The target is a Sel1 repeat-containing protein from Lachnospiraceae.

Target sequence: MGYYKPCDELDRCRALGKYWENEDFEKWTSEYLKIAKETGYPLAECQVGYAYLEGIGVEKDLEQGLYWTTKAAEDGDRDGQYNLACCYEQGTGTAIDMEKARFWFEKAALQNHDLAIEKMKRM

Starting binder sequence: MTLKEAKKIMRRIVIDGLEKGVSKDKIYLFIDDDLLPLMRKLGFSEEEVEEVDKEARRMLGLPRP

A model of the two together, with the target as the first chain:
């Protein structure tokens, strides 16, 4: 039984794995960006955010990375919530803010995000 | 198994997991709990294991736990 609800946006994201397998990271990221911009699909927003934070297929850009990661988190994506919490915890693209980090880790943990649950145990 | 083959297996786990609708955090935990320990048992160096772990996290869009 799958976690993700079936939809056209999910199918578009699933189709991008071939670009990663071929190490075409520029195409991989640009296609996720199209999906995020056209649809606001939270999984795609999260992937784009991380791609900018790490420079995957695009020039590293912490401002863009934080922007898209925040959109994913606010749109309810538990991975985006976990990732945004990590940004506040580590000072990635923003000042360190442990109260905001805790808030977003809690949001992700309430959605049963296993990595966020582990973070909450140590906080 | 070579490092190149281990990377291909990792990439396939991610793609197949997403196709089955498995969440990214659970896909990562499968890699971390099963694939990476298998690599260690097969004699891969910690540097090689870290390389596969890092790529998995980048593909999944998940920072280090």
């Amino acid at each position: 039984m799958g976690y993700y609800k079936p939809c056209d946006e999910l199918d578009r994201c699933r189709a991008l794995g071939k670009y990663w397998e071929n190490e075409d990271f520029e195409k991989w990221t640009s296609e996720y960006l199209k999906i995020a911009k056209e649809t606001g699909y939270p999984l795609a927003e999260c992937q784009v955010g991380y791609a900018y934070l790490e420079g995957i297929g695009v020039e590293k850009d912490l401002e863009q990375g934080l922007y898209w990661t925040t959109k994913a988190a606010e749109d309810g994506d538990r991975d985006g919530q976990y990732n945004l919490a990590c940004c506040y915890e580590q000072g990635t693209g923003t000042a360190i803010d442990m109260e905001k980090a805790r808030f977003w880790f809690e949001k992700a943990a309430l959605q049963n995000h296993d990595l966020a649950i582990e973070k909450m145990k140590r906080m | 198994m070579t490092l190149k083959e281990a990377k291909k297996i990792m990439r396939r786990i991610v793609i197949d997991g997403l196709e089955k609708g498995v969440s990214k955090d659970k896909i990562y935990l499968f890699i971390d709990d099963d694939l990476l320990p298998l690599m260690r048992k097969l004699g891969f160096s910690e540097e090689e294991v870290e390389e596969v772990d890092k790529e998995a996290r980048r593909m999944l869009g998940l920072p280090r736990p």

All structures and binding outcomes here are computed predictions, not laboratory measurements.

Round 1. What is the predicted effect on binding of E to K at position 55 and M to I at position 59, in the binder's third helix?

Result: Greatly reduced binding. Both original residues lie against target W20, with E55 hydrogen-bonding to it and the M59 backbone to target Q47. The variant cannot be placed reliably, so neither replacement can be singled out. The starting design remains the current lead.

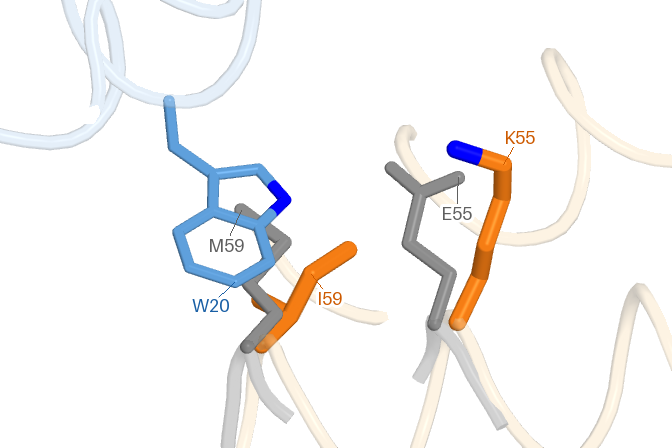
Replacements at binder positions 55 and 59 near target W20, with old side chains gray, new ones orange and target residues blue. These views use one predicted model apiece and draw its polar contacts as dashes; a bond that most other predictions lack is treated as absent in the text.

Round 2. Are L to Q at position 18 (first helix) and S to T at position 23 (the following loop) predicted to improve on the current lead?

Result: Yes, an improvement, and both carry forward. S23 meets target Y3 and R78, whereas T23 also nestles against G2 and Y4 and forms a backbone hydrogen bond with G2. Position 18 loses its backbone bond to target R14. The snugger loop may explain the gain, but the replacements are not tested separately.

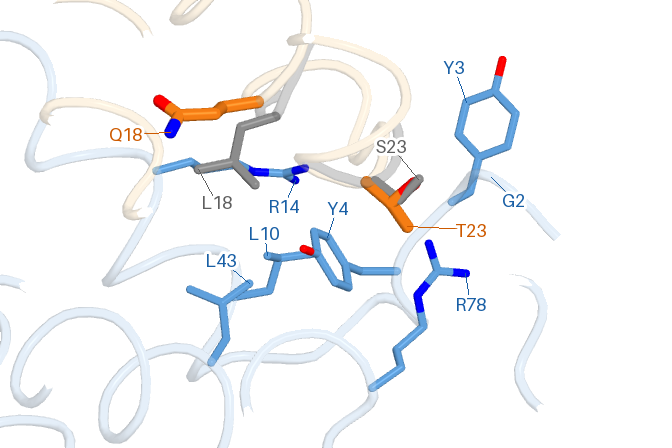
Replacements at binder positions 18 and 23, with target G2, Y3, Y4, R14 and R78.

Round 3. Is I to V at position 15, in the first helix, expected to enhance or reduce affinity?

Result: It is expected to reduce it, so I15 stays. Isoleucine rests on target G17 and E21, while valine reaches only E21. Glycine leaves room on the target's helix that the shorter side chain probably fails to fill.

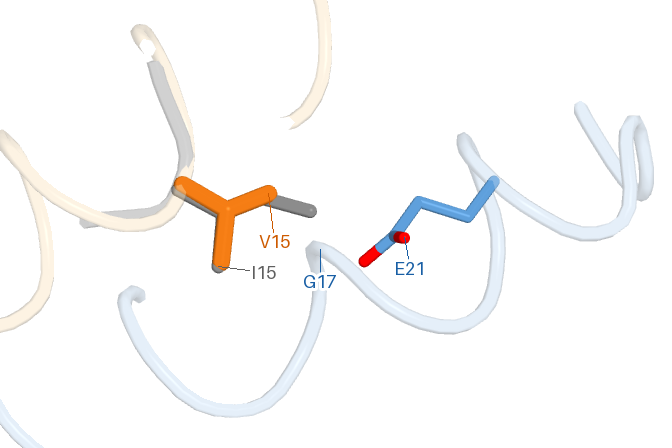
I to V at binder position 15, beside target G17 and E21.

Round 4. Do Q to Y at position 18 and L to V at position 62, in the binder's tail, make a weaker or stronger partner?

Result: Weaker, the model suggests, and both are dropped. Y18 regains the backbone bond to target R14. However, L62 leans on target Y82 and L115 and hydrogen-bonds through its backbone to Y50, and valine only grazes these. Lost reach in the tail is a plausible cause.

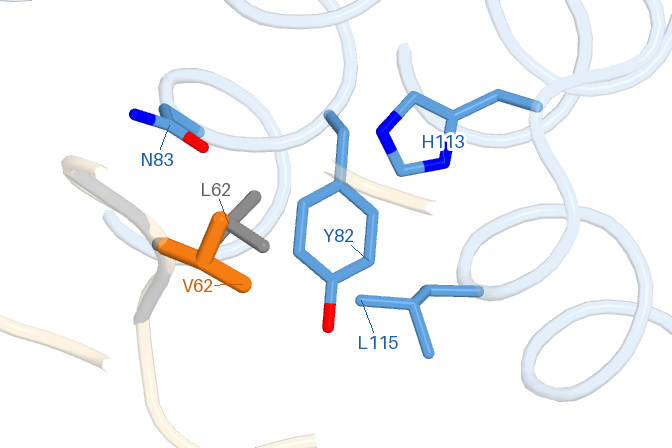
L to V at binder position 62, near target Y82 and L115.

Round 5. After P to M at position 63, in the tail, is the binder predicted to bind more or less avidly?

Result: More avidly, and this becomes the current lead. Proline sits against target Y50, Y82, N83 and C86. Methionine extends to C87 and T92 and makes backbone hydrogen bonds to Y82 and N83. Its flexible, nonpolar side chain probably fills this patch better, and it frees a backbone NH that proline lacks.

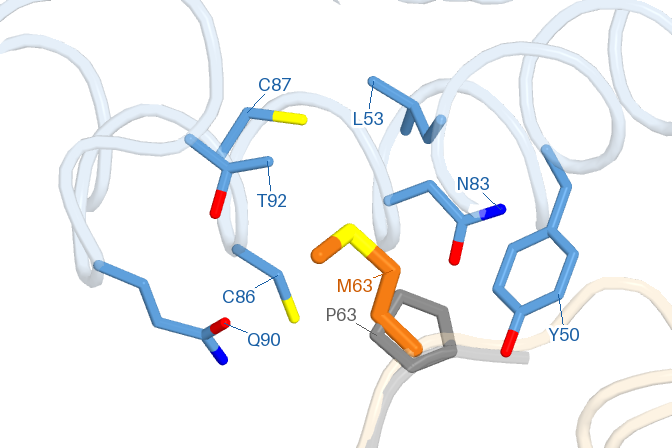
P to M at binder position 63, among target Y50, N83, C86, C87 and T92.

Round 6. What binding consequence is predicted for R to K at position 57 (third helix) and P to L at position 65 (the tail's end)?

Result: Reduced binding, so neither is kept. Either residue at 57 only skims target Y50. Leucine at 65 abandons proline's contact with target L115 for C86 and K119, and the backbone bond from binder R64 moves from target Y82 to Q90. This shifted tail may be the cost.

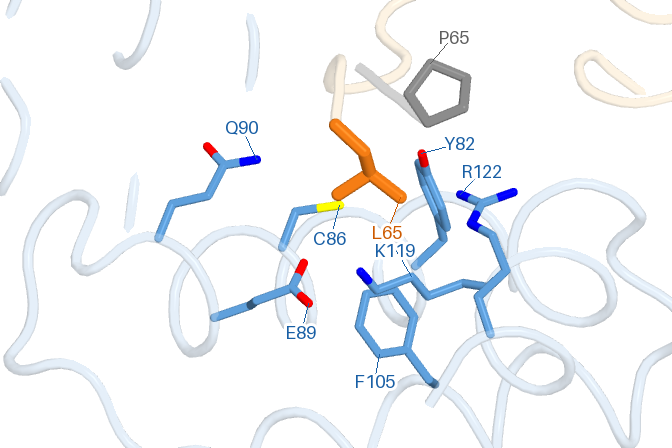
P to L at binder position 65, near target Y82, C86, Q90 and K119.

Round 7. Is L to I at position 29, in the second helix, predicted to beat the current lead?

Result: No, it is roughly equal, and L29 stays. Leucine touches target D114 and L115, isoleucine only D114, so this L115 contact seems dispensable.

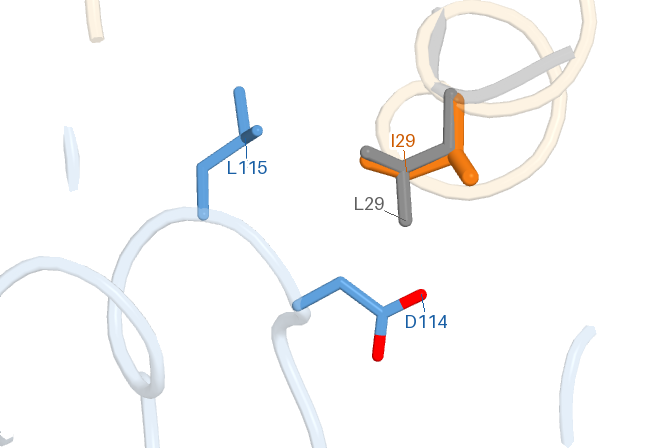
L to I at binder position 29, beside target D114 and L115.

Round 8. Should K to L at position 26 (second helix) with M to F at position 63 raise or lower affinity?

Result: Neither is expected, and the current lead stands. L26 gives up lysine's salt bridge to target D114. F63 keeps methionine's contacts and adds target L53 and Q90. The effects could cancel, or both could be small.

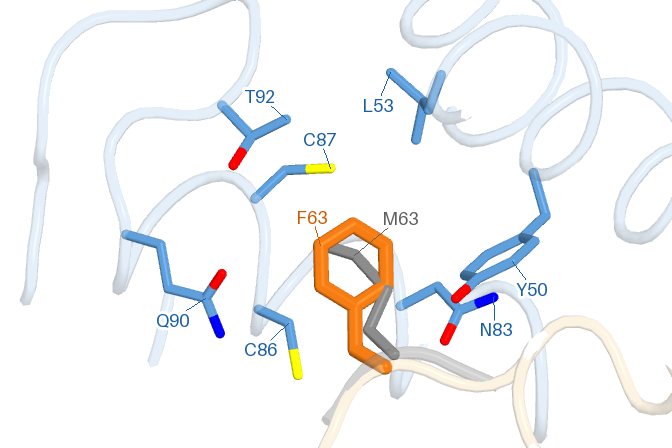
M to F at binder position 63, among target Y50, L53, C86, C87 and Q90.

Round 9. Do I to L at position 15 and G to A at position 61, just past the third helix, give a weaker or stronger partner?

Result: Far weaker, by prediction, and both are discarded. In the current lead, I15 covers target G17 and E21, and the G61 backbone bonds to target N83. No dependable arrangement emerges for the variant. Leucine's different branching may fit poorly, or alanine may hinder a turn that glycine allows.

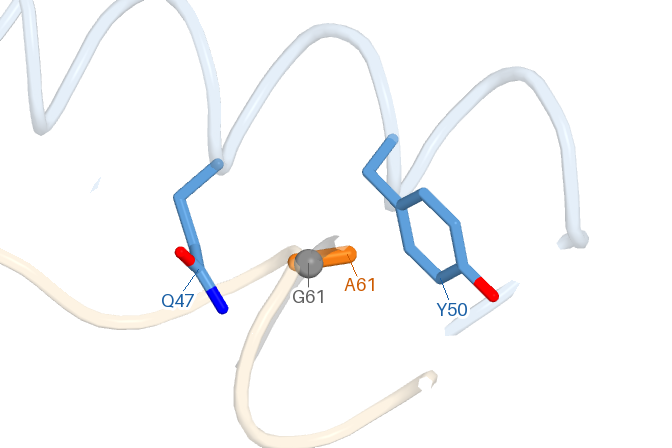
G to A at binder position 61, with the variant laid onto the earlier design's pose near target Q47 and Y50.

Round 10. With E to D at position 55 and R to H at position 58, both in the third helix, is modelled binding more or less avid?

Result: More avid, and the pair enters the current lead. D55 keeps the hydrogen bond to target W20 but no longer lies against it. H58 retains arginine's contacts with target W20, Y50 and I56, trading a salt bridge to E54 for close contact there and a hydrogen bond to Y50. A compact polar ring may suit this aromatic patch, though either replacement could be responsible.

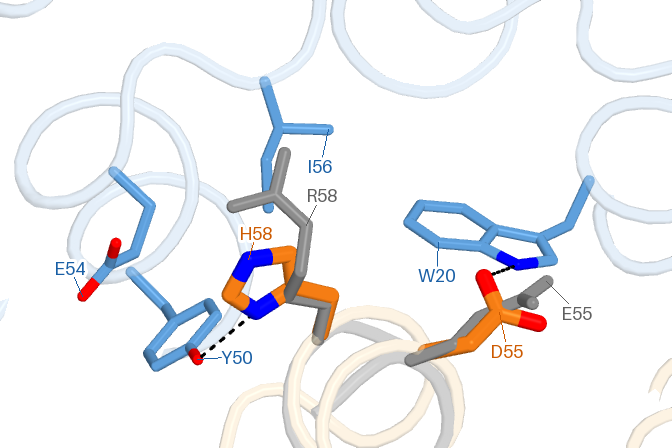
Replacements at binder positions 55 and 58, with target W20, Y50, E54 and I56.

Round 11. What does M to F at position 63, on its own, do to predicted binding?

Result: Binding is essentially unaltered, so M63 stays. Phenylalanine gains target L53, loses T92 and preserves the backbone bonds to Y82 and N83. Either large nonpolar side chain seems to serve.

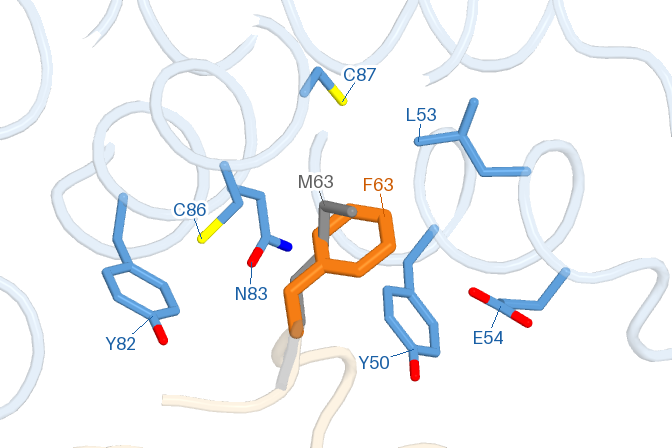
M to F at binder position 63, near target Y50, L53, Y82 and N83.

Round 12. Are E to L at position 19 (first helix) and K to R at position 26 a predicted improvement?

Result: No, they are roughly equal to the current lead, which stands. L19 loses the backbone bond to target R14. R26 exchanges lysine's bonds with target D114 and N112 for a hydrogen bond to the backbone of target M1. As in round 8, the salt bridge looks optional.

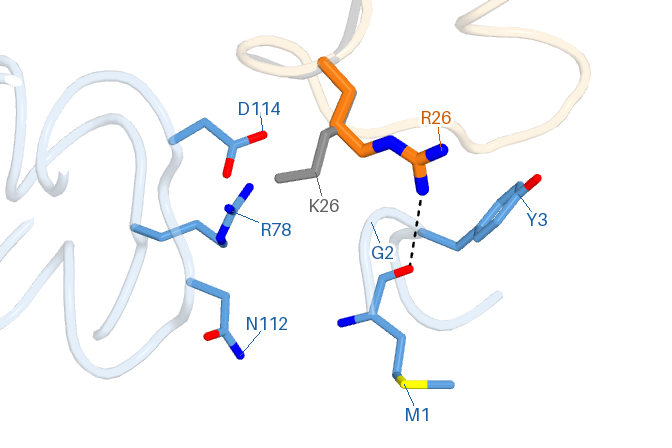
K to R at binder position 26, near target M1, G2, N112 and D114.

Round 13. Are I to K at position 15 and V to Y at position 22, in the first loop, expected to enhance or reduce affinity?

Result: They are expected to reduce it sharply, and neither is kept. Y22 touches target Y3, as valine does. K15 forms a salt bridge with target E21 but no longer covers G17, while binder R12 loses its own bridge to E21 and binder D55 its bond to target W20. Given round 3, losing isoleucine probably contributes, though tyrosine's bulk may too.

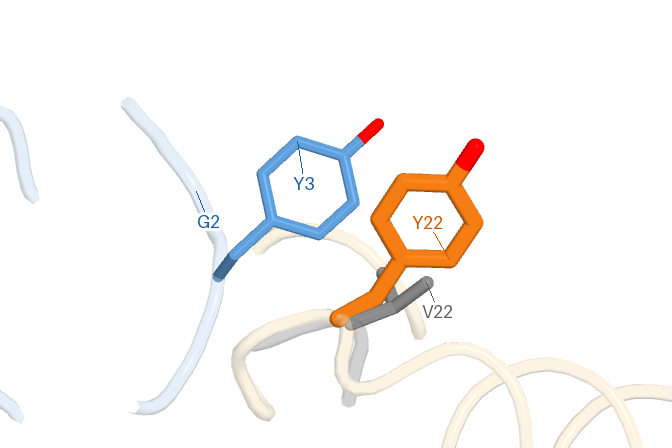
V to Y at binder position 22, beside target G2 and Y3.

Round 14. Does Q to M at position 18 make a weaker or stronger partner?

Result: Neither, according to the prediction, and Q18 stays. Glutamine now rests on target R14 and bonds to it through the backbone. Methionine merely brushes target Y4, L10, R14 and L43, suggesting that a firm hold here is unnecessary.

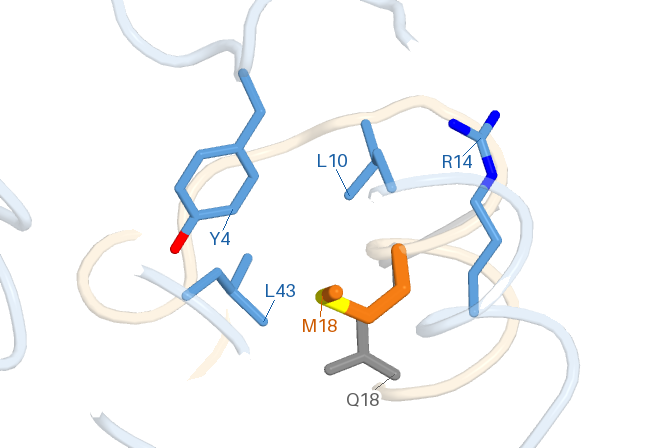
Q to M at binder position 18, near target Y4, L10, R14 and L43.

Round 15. After V to I at position 22 and M to F at position 63, is computed binding more or less avid?

Result: It looks unchanged, as does the current lead. I22 keeps the contact with target Y3, and F63 again swaps target T92 for L53. Binder H58 loses its hydrogen bond to target Y50 without evident cost, so that bond alone may not explain round 10.

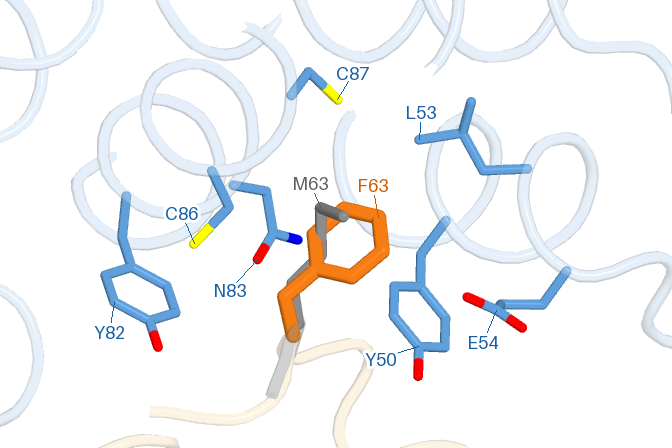
M to F at binder position 63, with target Y50, L53, E54 and C87.

Round 16. What is the predicted consequence of T to F at position 23?

Result: Binding is about the same, and T23 stays. Phenylalanine cannot make threonine's side-chain hydrogen bonds to target G2 and R78, but keeps the backbone bond to G2 and still lies against G2, Y3, Y4 and R78. Coverage may matter more than the hydroxyl, although a new salt bridge from binder K24 to target D79 could compensate.

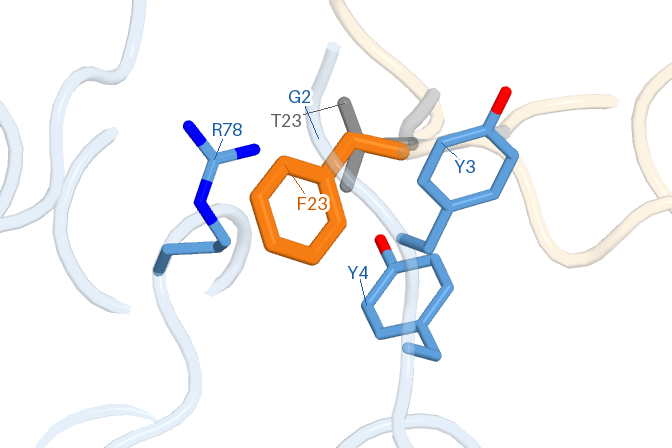
T to F at binder position 23, among target G2, Y3, Y4 and R78.

Round 17. Is R to E at position 64, in the tail, predicted to improve on the current lead?

Result: No, it is roughly equal, and R64 stays. Both residues bond to target Y82 through the backbone, which probably explains why reversing the charge matters little.

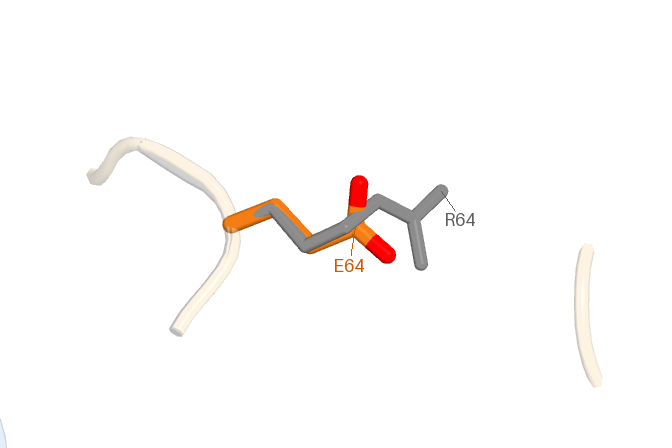
R to E at binder position 64, with no target residue close enough to be drawn.

The best design is the lead from round 10, carrying Q18, T23, D55, H58 and M63. It is predicted to bind far better than the starting design, with a confidently modelled interface.

Final binder sequence: MTLKEAKKIMRRIVIDGQEKGVTKDKIYLFIDDDLLPLMRKLGFSEEEVEEVDKDARHMLGLMRP

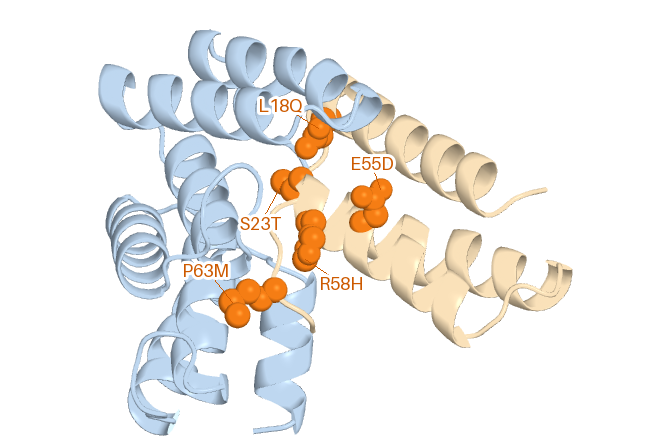
The final complex, with the target pale blue, the binder pale orange and side chains that differ from the start as orange spheres.

Against this target, the predictions favor isoleucine at binder position 15, covering target G17 and E21, and threonine or phenylalanine at 23, against the target's N-terminal loop. They favor D55 and H58 together, alongside M59, around target W20 and Y50. In the tail they favor methionine or phenylalanine at 63, filling the patch around target Y50, N83 and C86 while bonding through the backbone. Binder positions 18, 19, 26, 29 and 64 appear more forgiving.

The predictions argue against shortening I15. On the less certain evidence of paired replacements, they also discourage leucine or lysine at 15, lysine at 55 with isoleucine at 59, and disturbing the tail's G61, L62 or P65.